Interviewer: What is the target, and where is the site?

Designer: It is a STAS domain-containing protein from Couchioplanes caeruleus. The site combines helical residues A54, P81, S82, W85, L86, R88, L89 and T90 with loop residues D17, F51, D53 and H91. All structures and outcomes here are computed rather than measured.

Interviewer: The target sequence is: MTWSRDGGLLTVFLAGDLDGGVSTALHARLYDLLTADPADKIVLDLAGVPFCDASGARVLTAAHHLATSRGADCRARRAQPSVAWLLRLTHAAHLLALDD

The starting design, a 79-residue minibinder, is: FSEKELKRLAKELAKLAKEEQEETGSAKVFLFEAVKLSKEDLGSKESREIFVEAVEESAKNEPELKEDVKEFKKELLSN

Each step mutates the incumbent, the best binder so far. Is R8I predicted to compromise recognition of the target?

Designer: Yes, severely. In the binder's first helix, R8 forms a salt bridge with target D17 and lies against target F51. Isoleucine cannot pair with that charge, which may be why the variant finds no reliable pose. The starting design stays.

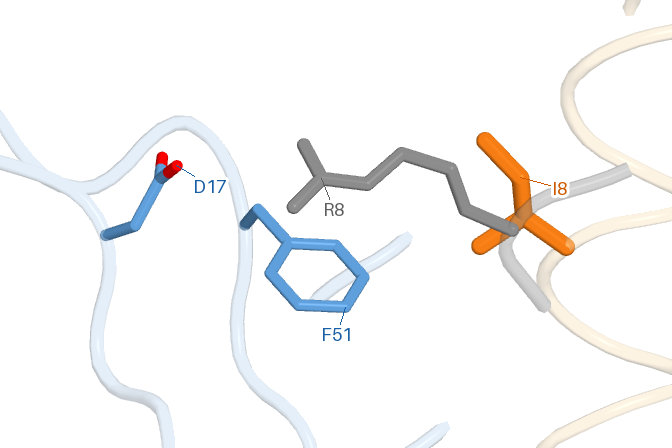
R8I near target D17 and F51, with the old side chain gray, the new one orange and target residues blue. These views use one predicted model apiece and draw its polar contacts as dashes; the text follows the consensus of the predictions, so the two can differ.

Interviewer: Up, down or flat: where does S38E send predicted binding?

Designer: Down. S38, in the binder's second helix, only grazes target W85. Glutamate packs against that ring and hydrogen-bonds to it, so the contacts don't explain the decline. We keep serine.

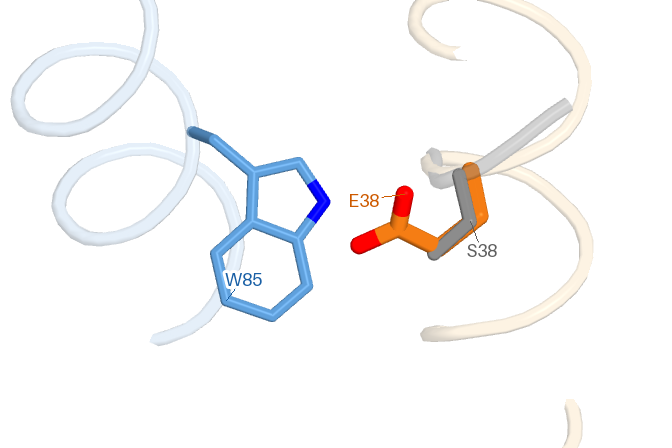
S38E beside target W85.

Interviewer: With L9Y and L37I together, is the binder expected to become less sticky?

Designer: Yes, less sticky. L9, in the first helix, rests on target S82 and W85. Tyrosine also reaches target F51, L86 and the C52 backbone, while isoleucine at 37, in the second helix, still meets target R88 and L89. Nearby, binder F1 and E5 gain contacts and E12 loses target L86. The added contacts bring no net benefit, and neither mutation can be blamed alone. Both are dropped.

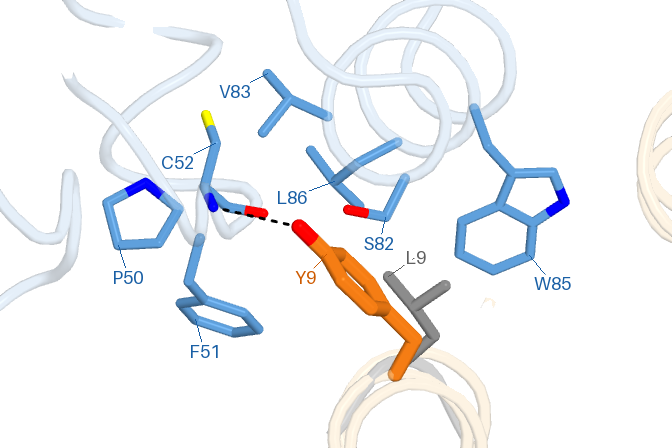
L9Y among target F51, C52, S82, W85 and L86.

Interviewer: If F30L and S44A go in, is the modelled complex more or less stable?

Designer: More stable. Leucine at 30, in the second helix, sits against target L89 as phenylalanine does. Loop position 44 has no lasting target contact either way. Binder A34 gains target W85, while L13 slips off target L89. The smaller leucine may let the helix settle differently, but the credit belongs to the pair. This becomes the incumbent.

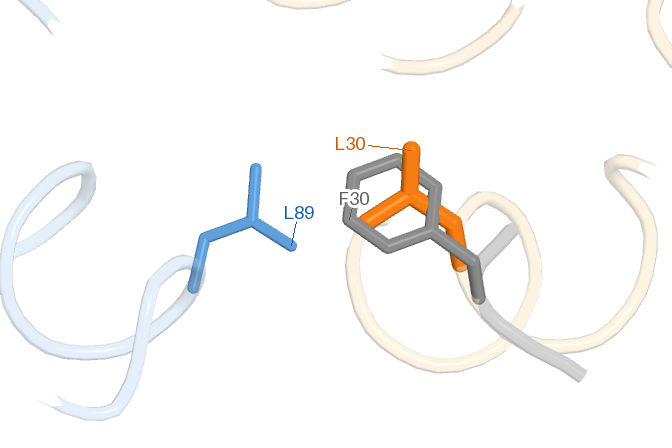
F30L beside target L89.

Interviewer: Characterise the predicted outcome of L9Q with E12F.

Designer: Badly impaired binding, with no dependable pose. L9 offers a nonpolar surface to target W85. E12, also in the first helix, hydrogen-bonds to the backbone of target A54, despite lying near the like-charged target D53. Glutamine is more polar and phenylalanine cannot make that bond, so either could contribute. Neither is kept.

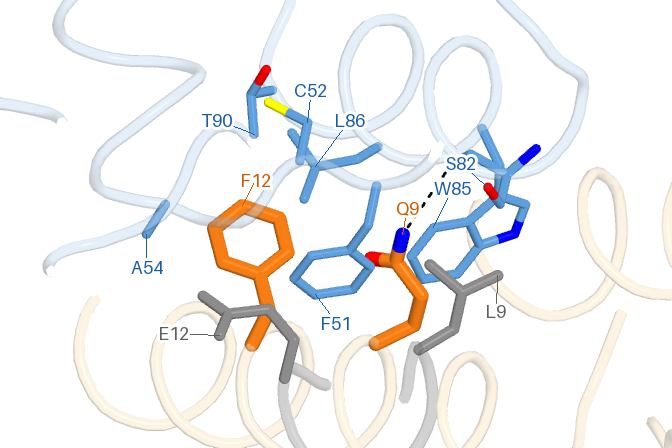
E12F and L9Q near target F51, A54, S82, W85 and L86.

Interviewer: Do E33G and D41N compromise recognition in the model?

Designer: Yes, heavily. Both sit in the second helix. Asparagine at 41 still touches target W85 but lacks the aspartate's salt bridge to target R88. Position 33 hardly meets the target, though glycine may loosen the helix. Binder S38 also loses a hydrogen bond that it makes to target W85 in the incumbent. The pair is discarded.

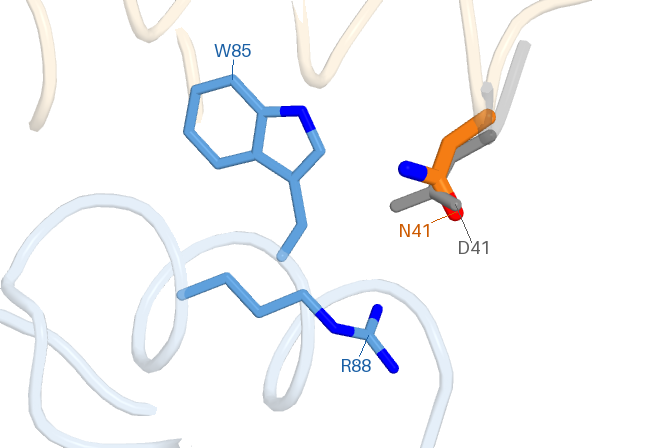
D41N beside target W85 and R88.

Interviewer: Is predicted binding up, down or flat with L37Q?

Designer: Down. Binder L37 now lies across target W85, R88 and L89. Glutamine keeps those neighbours and adds hydrogen bonds to the backbones of W85 and L89. I infer that these don't repay placing a polar group on so greasy a patch. Leucine stays.

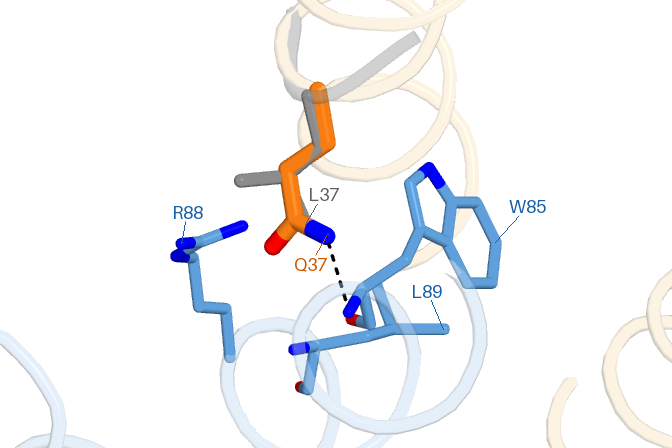
L37Q against target W85, R88 and L89.

Interviewer: Do E12R and E33Y make the modelled binder less sticky?

Designer: Yes, far less, and no convincing pose emerges. Arginine at 12 would remove the like-charge pairing with target D53, but it gives up the carboxylate that bonds to the target's A54 backbone. Tyrosine adds bulk where E33 skims target L89 and H91. Their effects can't be separated, and the incumbent stands.

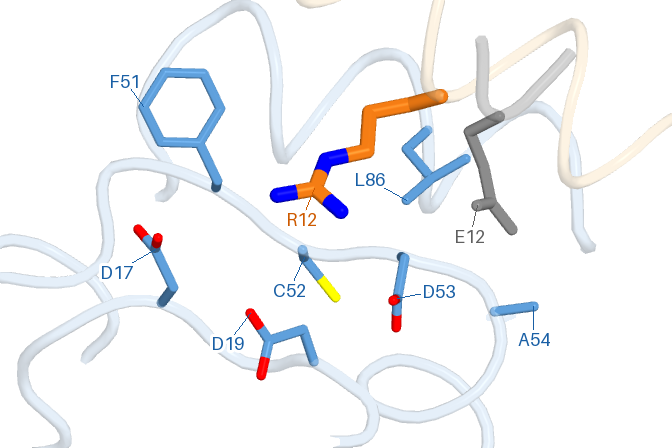
E12R near target D17, D19, D53 and A54.

Interviewer: Would R8Y with E33W give a more or less stable complex, as computed?

Designer: Much less stable. Tyrosine at 8 touches target F51 and C52 and bonds to the D53 backbone. Tryptophan at 33 lies on target L89 and H91 and bonds to the R88 backbone. Binder L13 and L16 also reach target L89. Against that, the salt bridge to target D17 disappears, as does binder S38's bond to target W85. The bridge is a plausible cause, given R8I. Neither mutation carries forward.

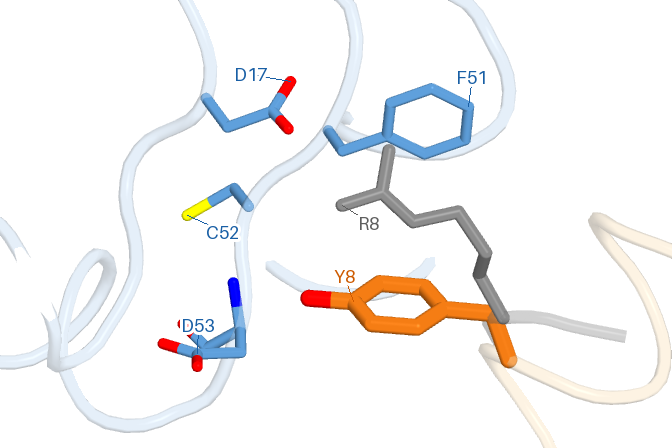
R8Y near target D17, F51, C52 and D53.

Interviewer: How would you characterise predicted binding with L13K?

Designer: Greatly impaired, without a trustworthy pose. L13, in the first helix, only brushes target W85 and L89 in the incumbent. A charge may be costly beside those nonpolar residues, or it may disturb the binder's own packing. Leucine remains.

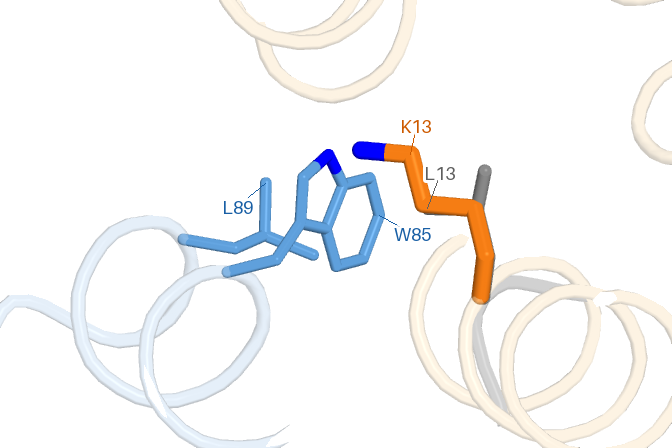
L13K laid onto the earlier design's pose, near target W85 and L89.

Interviewer: Is E33P expected to compromise recognition?

Designer: Yes, sharply. Glutamate's faint contact with target L89 and H91 goes, which seems too little to explain it. More likely, proline distorts the binder's second helix, since it lacks the backbone hydrogen a helix uses. We keep glutamate.

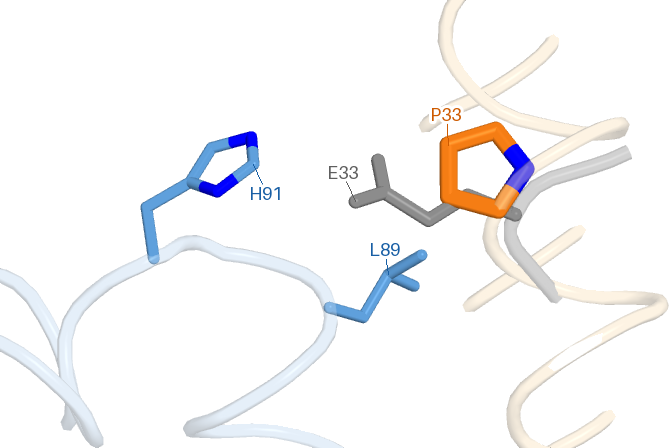
E33P near target L89 and H91.

Interviewer: F1P with R8E: up, down or flat in the prediction?

Designer: Far down, with no credible pose. F1, in the binder's opening loop, covers target P81, S82 and W85, and proline has less reach. Glutamate at 8 would put a negative charge by target D17. That fits the other replacements of R8, though proline may share the blame. Both are dropped.

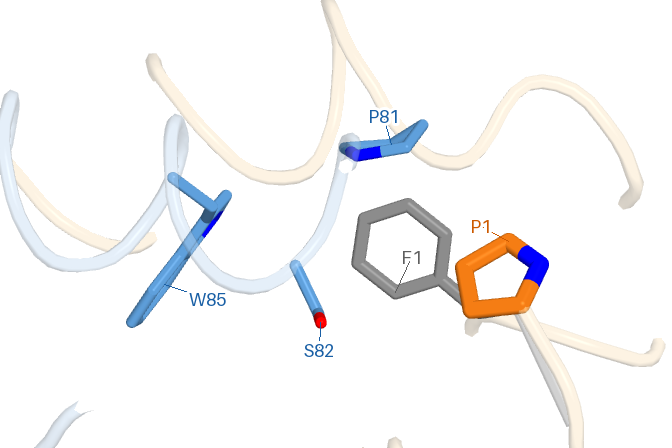
F1P laid onto the earlier design's pose, near target P81, S82 and W85.

Interviewer: With F1M, does the binder become less sticky in the model?

Designer: No, it becomes stickier. Methionine meets the same target residues, P81, S82 and W85, so the contacts don't show why. Its flexible nonpolar chain may fit them more comfortably than a rigid ring. F1M joins F30L and S44A in the incumbent.

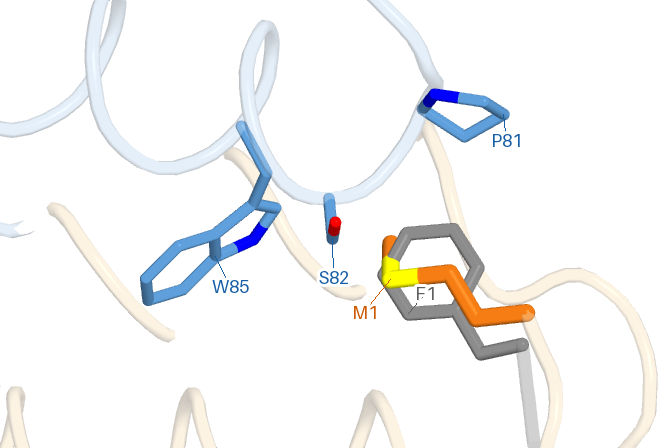
F1M against target P81, S82 and W85.

Interviewer: With A27P and K36R, is the predicted complex more or less stable?

Designer: About equally stable. Binder position 27 is in a loop and 36 is in the second helix, and neither holds a target contact before or after. Binder E33 settles against target L89, with no clear benefit. The incumbent is unchanged.

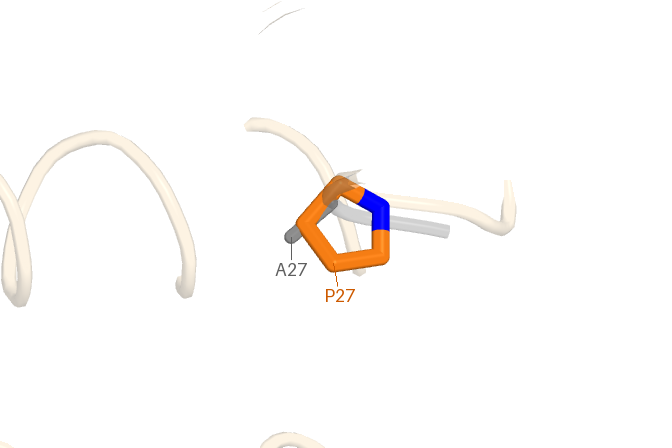
A27P, with no target residue close enough to draw.

Interviewer: What is the computed outcome of K74R?

Designer: Essentially unchanged binding. This swaps one positive side chain for another in the binder's fourth helix, and neither engages the target. It isn't carried forward.

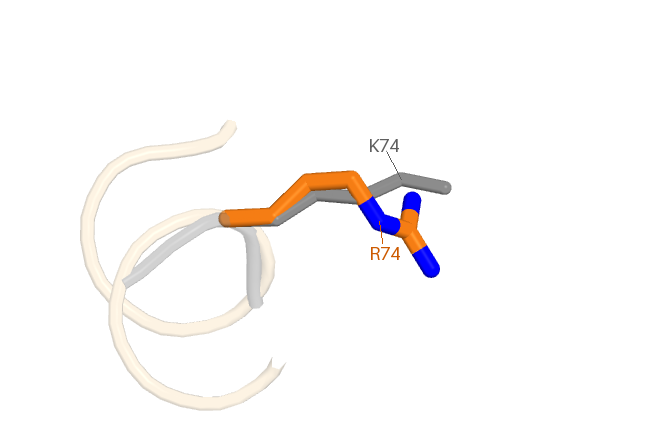
K74R, with no target residue close enough to draw.

Interviewer: Are E12I and D41F predicted to compromise recognition?

Designer: Yes, severely. Isoleucine at 12 still touches target D53 but loses the A54 backbone bond. Phenylalanine at 41 still touches target W85 but loses the R88 salt bridge. Binder M1 also leaves target P81, and A34 and L37 leave target W85, while L16 gains target L89. The lost polar links may be what holds the helices in register. Neither mutation is kept.

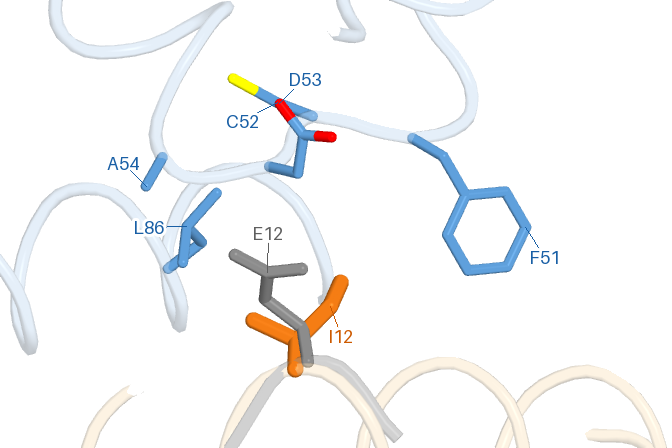
E12I near target F51, D53, A54 and L86.

Interviewer: Which design comes out best overall?

Designer: The one carrying F1M, F30L and S44A. It has a confidently modelled interface and is predicted to bind far better than the start.

Its sequence is: MSEKELKRLAKELAKLAKEEQEETGSAKVLLFEAVKLSKEDLGAKESREIFVEAVEESAKNEPELKEDVKEFKKELLSN

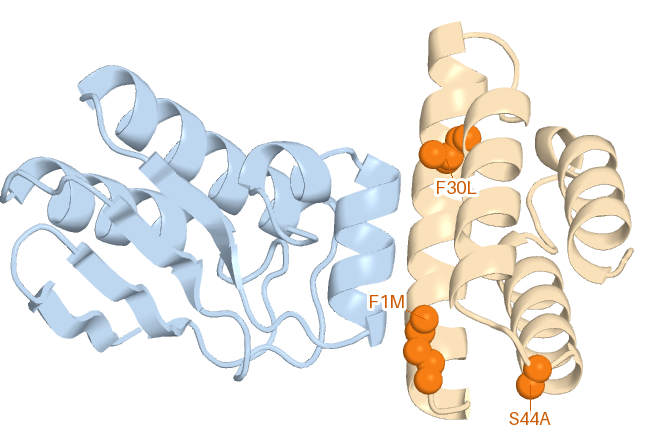
The final complex, with the target pale blue, the binder pale orange and side chains that differ from the start as orange spheres.

Interviewer: So what does this target want from a binder?

Designer: The predictions favor a largely nonpolar surface around target W85 and L89. Binder M1, L9, L13, A34, L37 and the binder's own F51 meet W85, with S38 hydrogen-bonding to it, while L30 and L37 cover L89. Methionine is preferred to phenylalanine at position 1.

Around that patch, they favor arginine at binder position 8 for target D17, glutamate at 12 for the target's A54 backbone, and aspartate at 41 for target R88. The case for 12 and 41 is less direct, since those only change alongside other mutations.

They disfavor losing those polar links, placing lysine at 13, glutamine at 37 or glutamate at 38, and putting proline at 33 within the helix. Extra contacts alone are no guide, since several variants gain them and are still predicted to bind worse.